# Substitutions in a minibinder directed at a bacterial association-domain protein

The target was a bacterial protein containing a calcium/calmodulin-dependent protein kinase II association domain.

Target sequence: MGVNKGEISKTILELEKSFNERWSVGDNRGYLDNYAEEISYFDPIEKDLVLGRDATVAHIEAIYSNPHIVRNEYLNPVVHVSDGGDFAVLAYNLSTYVLDDNGDERQLRAWNATEAYRLIDGEWRIVHSNWAFAQTATGAIAS

Starting minibinder sequence: GREERHRLFQRVMRLVLDRAEAAGVPAEAREKVEHNFAYTYMDPLDEIPNSADERLVEEFAREVVEELMRRAARQ

Folding the sequences together gives this model.
């Protein structure tokens, strides 16, 4: 009967981390298979809200093909769990790293992420996702 | 629209990779460009209209490839 918000928070964070681990080696199906049919989606490339799983998958596959990230750093994670235990909002900062030409880690991007999860038929699905850059790219991009 | 933006993104990425190969950019460097293309080039790509003609797309690709070659020469 009682909702254990702490256990749900841990579950949500670990689920998100698993999607990012798969993403980092070019496997986007962690995220894409766990989007709800009615997902709403933002990222910095698409200026308008993307509505629906099919449109979101098409956008991601067209833009973010085959990413390779060597390390994900999770900062400031917070999970807000509903009293009913069937809805949660995860917010965090994500820093992603790649190897430079010398084999040293270089930050690829820093992100602000907001993910709303709903328990649907026994599975946690993402119903809203918002990815935004955390800082200007001026110092990171010479072009 | 969105589908036009997707096609432009894919067209530009393929052109950059093809021209980088033709210019002799090493395969490892080309793979890094492909894997992280959106993360690296999103901002300058936002300035290219969906209806950009081939010359604008080719100029973008040339500038990217020249930078890749300059980086390779500094290594």
């Amino acid at each position: 009967m009682g909702v254990n918000k702490g256990e749900i928070s841990k579950t949500i964070l670990e689920l998100e981390k698993s999607f990012n681990e798969r993403w980092s080696v070019g496997d986007n199906r962690g995220y894409l298979d766990n989007y709800a049919e009615e997902i709403s989606y933002f990222d910095p490339i698409e200026k308008d809200l993307v509505l629906g799983r099919d449109a979101t998958v098409a956008h991601i596959e067209a833009i973010y093909s085959n990413p390779h990230i060597v390390r994900n750093e999770y900062l400031n994670p917070v999970v807000h769990v509903s009293d009913g235990g069937d809805f949660a909002v995860l917010a965090y900062n994500l820093s992603t790293y790649v190897l430079d030409d010398n084999g040293d880690e270089r930050q690829l991007r820093a992100w602000n992420a907001t993910e709303a999860y709903r328990l649907i038929d026994g599975e946690w699905r993402i119903v809203h996702s918002n990815w935004a850059f955390a800082q200007t790219a001026t110092g990171a991009i010479a072009s | 629209g969105r589908e036009e933006r997707h096609r432009l993104f894919q067209r530009v990425m393929r052109l950059v990779l093809d021209r980088a190969e033709a210019a002799g950019v090493p395969a490892e460097a080309r793979e890094k460009v492909e894997h992280n293309f959106a993360y690296t080039y999103m901002d300058p790509l936002d300035e290219i209209p969906n209806s950009a003609d081939e010359r604008l797309v080719e100029e973008f690709a040339r500038e990217v490839v020249e930078e890749l070659m300059r980086r390779a020469a500094r290594q």

All structures and binding effects were predicted computationally; none was measured experimentally.

## 1. Y39V

The starting design served as the first reference. Y39V replaced binder Tyr39 in helix 2, which hydrogen-bonded to target Trp23, packed against Tyr64, Leu108, Arg109 and Trp111, and bonded to Arg109 through its backbone. Upon substitution, the complex was predicted to form less readily. The variant could not be placed reliably; valine was perhaps too short for this largely hydrophobic site, or poorly suited to a helix.

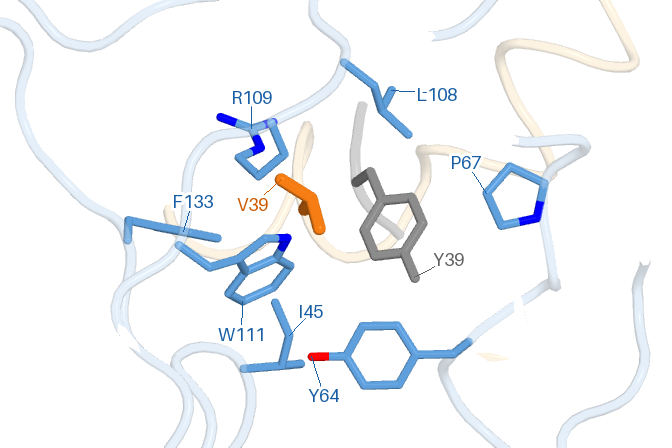
Y39V, with the old side chain gray, the new one orange, and target residues including Tyr64, Leu108 and Trp111 blue. In every panel, a dashed line is a polar contact in that particular model; a bond that most other predictions lack is treated as absent in the text.

## 2. H6R

H6R altered binder His6 in helix 1, which hydrogen-bonded to target His59 and lay against His59, Ala62 and Ile63. Modeling suggested looser binding than in the reference. No dependable pose emerged, but long, charged arginine may have fitted this target helix less well than a compact ring.

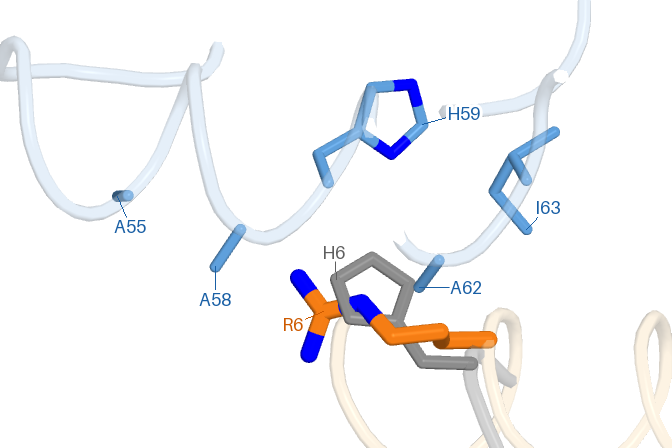
H6R beside target His59, Ala62 and Ile63.

## 3. H35Y and N36L

H35Y and N36L changed neighbors in helix 2: binder His35 hydrogen-bonded to target Asn66 and His68, while binder Asn36 touched target Leu108. Recognition was expected to deteriorate with the pair. The binding geometry was uncertain; lost polar pairing with the target loop was plausible, but neither substitution could be singled out.

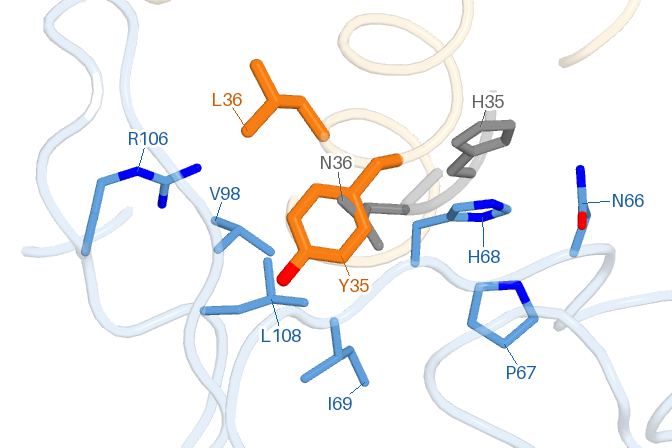
H35Y and N36L laid onto the reference pose, near target Asn66, His68 and Leu108.

## 4. H6N

H6N exchanged the binder histidine facing target His59, Ala62 and Ile63 for a small amide. The complex was computed to form less readily, and no clear pose was obtained. Since arginine and asparagine can both hydrogen-bond, histidine's ring shape probably mattered too.

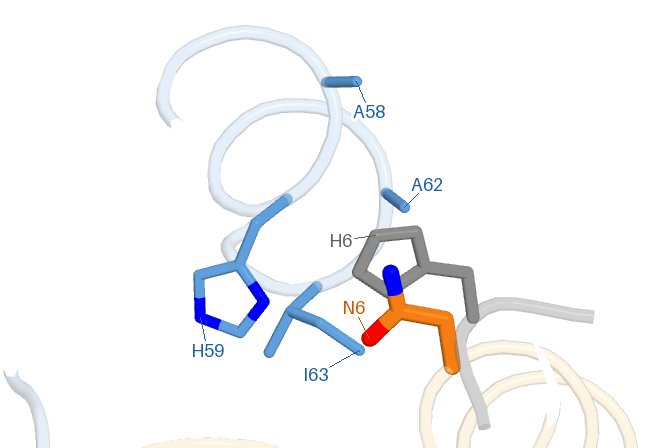
H6N with target Ala58, His59, Ala62 and Ile63.

## 5. R2L

R2L replaced binder Arg2 in helix 1, which formed a salt bridge with target Glu46, touched Val50 and hydrogen-bonded to the Leu49 backbone. The model indicated weaker binding than in the reference. The variant's placement was unresolved, although leucine's inability to make these polar interactions offered a possible explanation in this background.

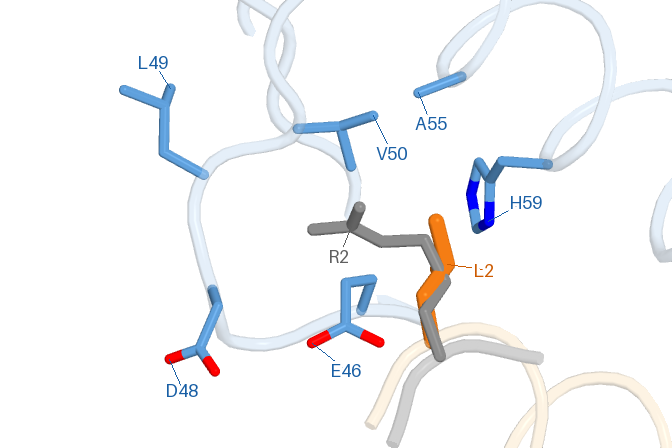
R2L near target Glu46, Leu49 and Val50.

## 6. R2I and H35S

R2I removed the binder arginine paired with target Glu46, and H35S the histidine bonded to target Asn66 and His68. Recognition was predicted to decline. Without a trustworthy pose, the effects could not be separated; polar contacts on both binder helices may have suffered.

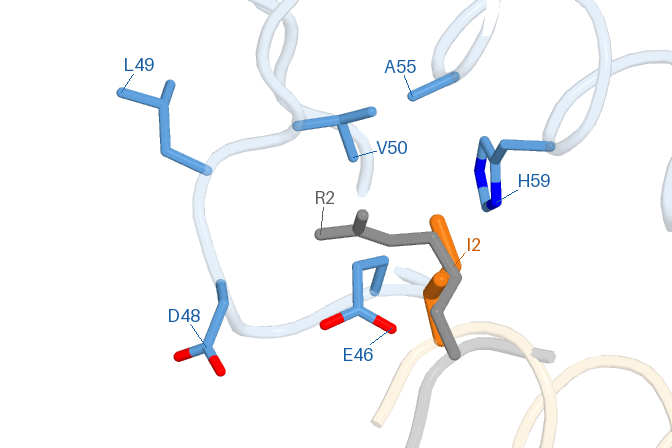
R2I beside target Glu46, Leu49 and Val50.

## 7. F9V and T40V

F9V shortened binder Phe9 in helix 1, which rested on target Ile63, while T40V changed a helix 2 residue without a persistent target partner. Upon these substitutions, the modeled complex formed less readily, and the starting design remained the reference. No convincing arrangement emerged. Reduced hydrophobic reach at position 9 was one possibility, though T40V could have contributed.

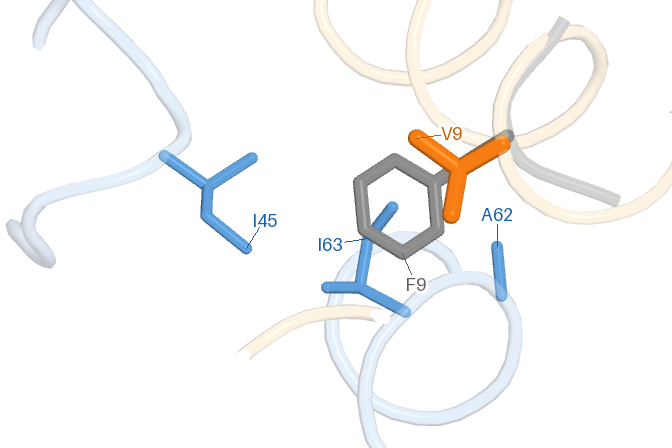
F9V superimposed on the reference pose, with target Ile45, Ala62 and Ile63.

## 8. D43E and D46I

D43E and D46I replaced aspartates in helix 2. Binder Asp43 only grazed target Arg109 and Ile141, as binder Asp46 did target Ile45. The modeled complex suggested tighter binding, and this variant became the reference.

Glu43 formed a salt bridge with target Arg109 and touched Phe133, while Ile46 packed against target Pro44, Ile45 and Phe133. Binder Tyr39 and Met42 extended their packing, although binder Lys32 lost its salt bridge to target Asp101. Glutamate's longer reach and isoleucine's match to a nonpolar patch may both have helped.

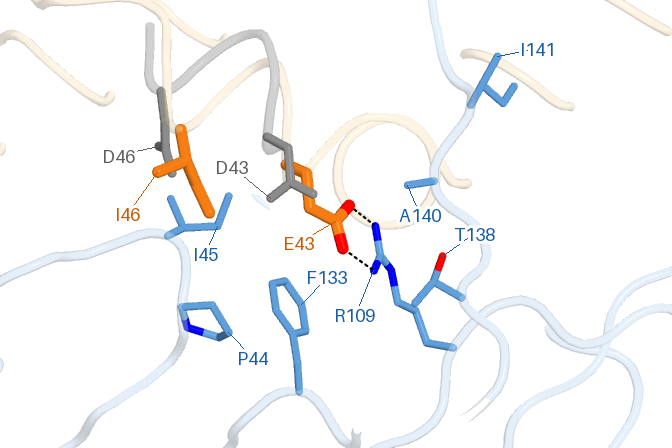
D43E and D46I among target Pro44, Ile45, Arg109 and Phe133.

## 9. N36L and M42Y

N36L replaced binder Asn36, now hydrogen-bonded to the target His68 backbone. M42Y enlarged Met42, also in helix 2, which contacted target Pro44, Ile45, Tyr64, Trp111 and Phe133. Recognition was expected to deteriorate sharply, and the pair was discarded. The binder could not be positioned with confidence; a lost hydrogen bond, crowding by tyrosine, or both might have been responsible.

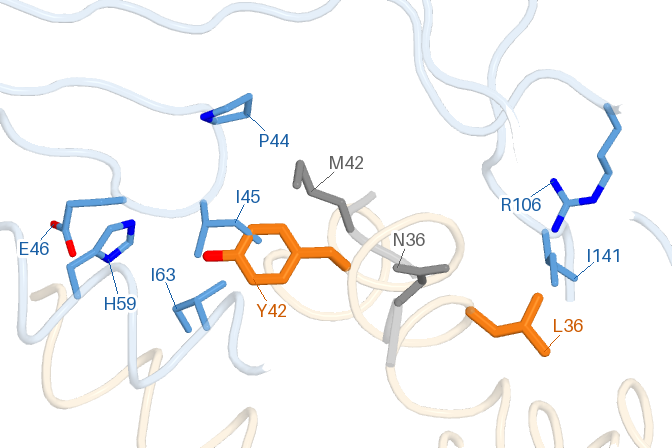
M42Y and N36L overlaid on the reference pose, with target Pro44, Ile45 and Ile63.

## 10. T40I and M42L

T40I changed binder Thr40, which lightly brushed target Leu108, Arg109, Gly139 and Ala140, while M42L replaced the methionine lying among target aromatic rings. The complex was predicted to form about as readily, so the reference stood. Ile40 stayed peripheral, and Leu42 met target Pro44, Ile45, Arg109 and Phe133, apparently an adequate alternative packing.

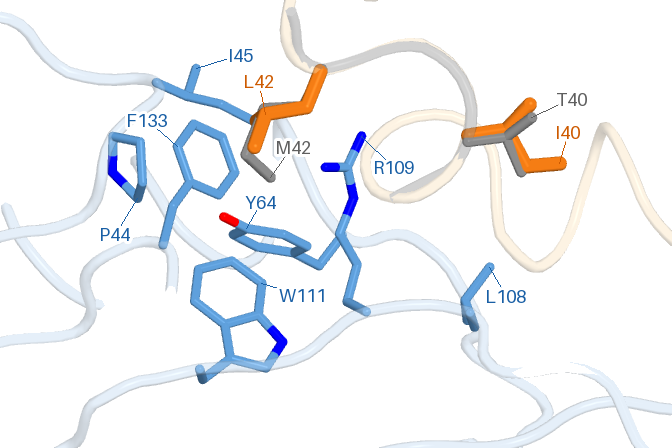
M42L and T40I with target Pro44, Leu108, Arg109 and Phe133.

## 11. Y39L

Y39L replaced binder Tyr39, which hydrogen-bonded to target Trp23 and contacted Tyr64, Pro67, Ile69, Leu108, Arg109 and Trp111. Modeling pointed to tighter binding, and the substitution was carried forward.

Leu39 packed against target Tyr64, Pro67 and Leu108 and kept the hydrogen bond from its backbone to Arg109. The bond to Trp23 thus appeared dispensable. Leucine reaches farther than valine and favors helices more, which may explain their opposite outcomes, although the backgrounds differed.

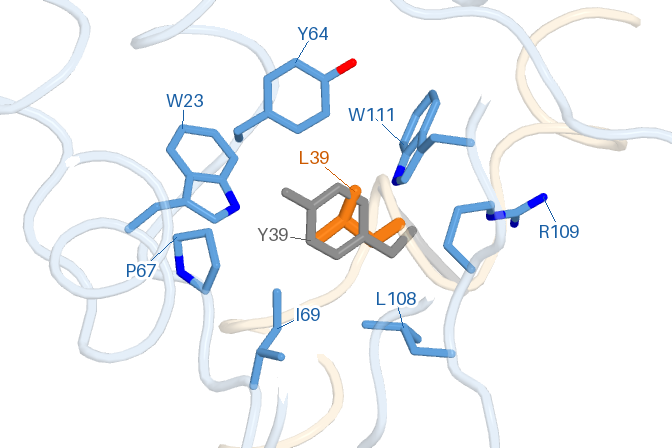
Y39L among target Trp23, Tyr64, Pro67 and Leu108.

## 12. I46L and R71L

I46L altered binder Ile46, seated on target Pro44, Ile45 and Phe133, and R71L replaced the helix 3 arginine salt-bridged to target Asp101. Recognition was predicted to worsen, and neither was kept. Leu46 lost Phe133 and Leu71 scarcely reached Asp101. Either loss might have outweighed a regained hydrogen bond between binder His6 and target His59.

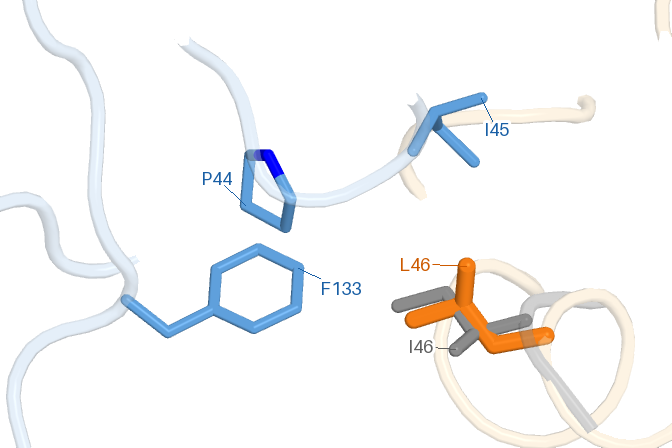
I46L beside target Pro44, Ile45 and Phe133.

## 13. N36T

N36T changed only the binder asparagine bonded to the target His68 backbone. Upon substitution, the computed complex formed far less readily. Thr36 touched target Pro67 and Leu108 but lacked that hydrogen bond, and binder His35 lost its packing against His68. Gains at binder His6 and Leu39 did not compensate, suggesting that asparagine's amide held helix 2 against this target loop.

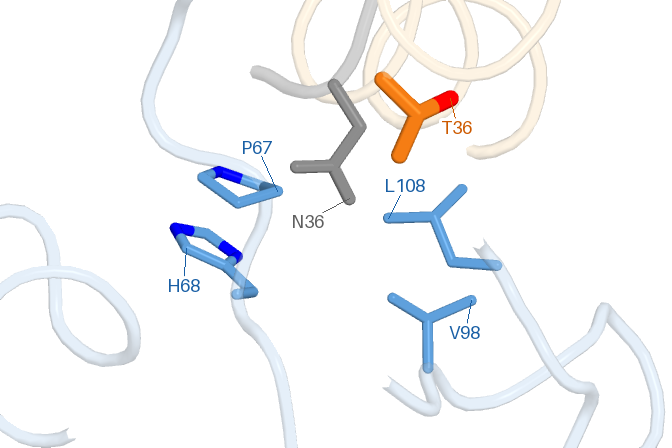
N36T near target Pro67, His68 and Leu108.

## 14. P49L

P49L replaced binder Pro49 in helix 2, which had no lasting target contact. The modeled complex suggested much tighter binding, making this variant the reference. Binder Leu49 reached target Ile45, and binder Phe9 gained contact with target Ala62. Leucine probably extended the hydrophobic face, and removing proline may also have steadied the helix.

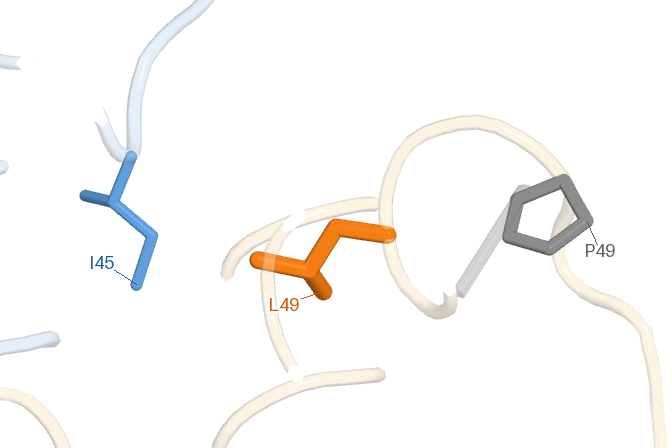
P49L beside target Ile45, with the earlier binder laid onto the new pose.

## 15. Q75N

Q75N shortened the binder's terminal loop residue, which only skimmed target Asp101. Recognition was expected to continue essentially unaltered, and the reference was retained. Asn75 was equally marginal, consistent with a minor role for the terminus.

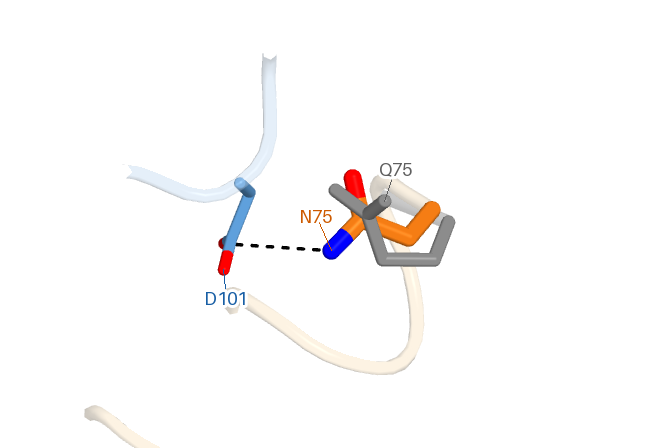
Q75N near target Asp101.

## 16. R2V

R2V replaced binder Arg2, still engaged with target Glu46, Leu49 and Val50. The complex was predicted to form about as readily, and arginine was kept. Val2 hardly touched Glu46, but binder His6 now hydrogen-bonded to that glutamate and binder Asn50 met target Lys47. These contacts, or the more extensive helix 2 interface, may explain why losing arginine cost less than before.

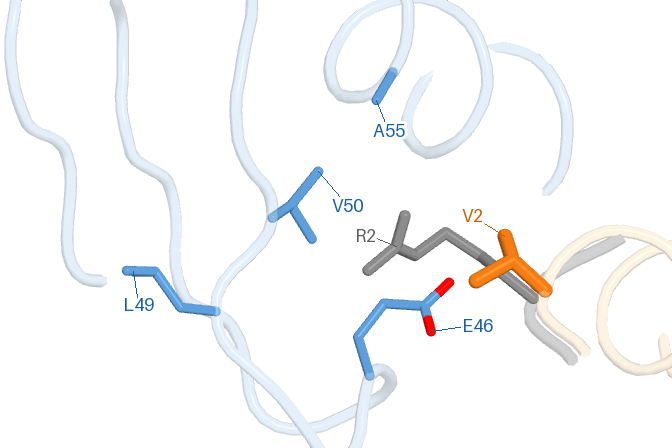
R2V with target Glu46, Leu49 and Val50.

## 17. M42S

M42S shortened binder Met42, which lay against target Pro44, Tyr64, Trp111 and Phe133. Modeling indicated little change in binding, leaving the reference in place. Ser42 still touched Phe133 and hydrogen-bonded to target Arg109, which binder Leu39 supplemented with new packing against Phe133. These gains possibly offset packing lost here and at binder Phe9, His35 and Ile46.

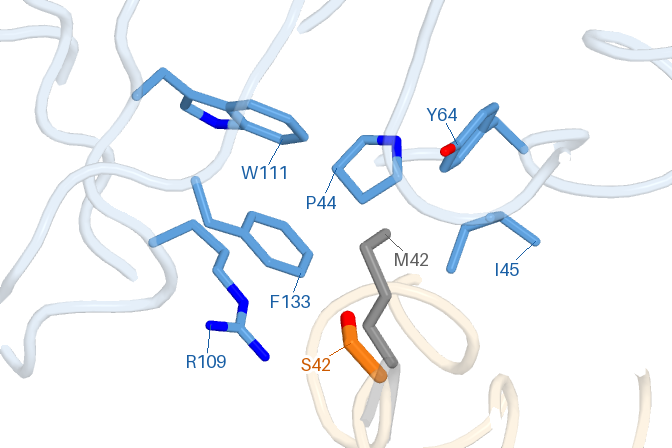
M42S among target Tyr64, Arg109, Trp111 and Phe133.

## 18. R71K

R71K exchanged the binder arginine salt-bridged to target Asp101 for another basic residue. Recognition was predicted to stay much the same, and the substitution was not adopted. Lys71 made only glancing contact, suggesting that the bridge mattered little. This pointed toward I46L as the liability in trial 12, without isolating it.

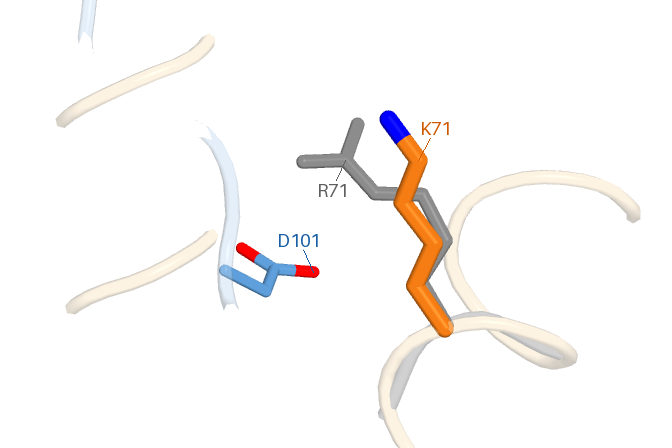
R71K beside target Asp101.

## The final design and the target's preferences

The best design came from trial 14 and carried Y39L, D43E, D46I and P49L. Its predicted binding far exceeded that of the start, and its interface was modeled with confidence.

Final sequence: GREERHRLFQRVMRLVLDRAEAAGVPAEAREKVEHNFALTYMEPLIEILNSADERLVEEFAREVVEELMRRAARQ

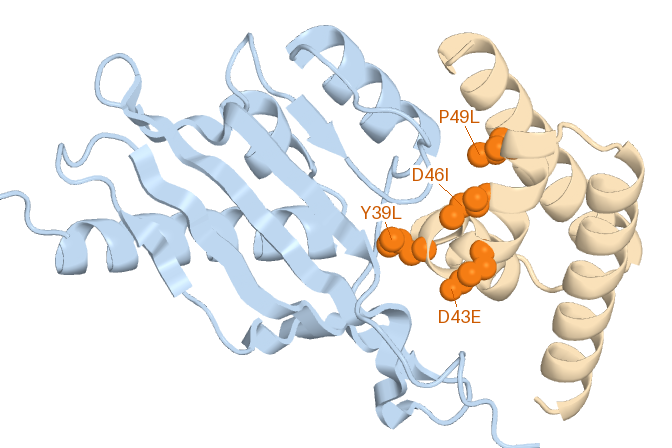
The final complex, with the target pale blue, the binder pale orange and side chains differing from the start as orange spheres.

The predictions favored a hydrophobic face on binder helix 2: leucine at 39 against target Tyr64, Leu108 and Trp111, isoleucine at 46 against target Pro44, Ile45 and Phe133, and leucine at 49 against target Ile45. Polar partners accompanied it, with binder Asn36 and His35 engaging the target loop around His68, and binder Glu43, introduced only together with Ile46, pairing with target Arg109. In binder helix 1, histidine was preferred at 6 and, less certainly, phenylalanine at 9, both facing target Ala62 and Ile63.

Binder Arg2 appeared important in the starting background but replaceable later, and positions 42, 71 and 75 allowed some variation. The predictions argued against threonine at 36, valine at 39, arginine or asparagine at 6, proline at 49, and leucine at 36 combined with tyrosine at 35 or 42.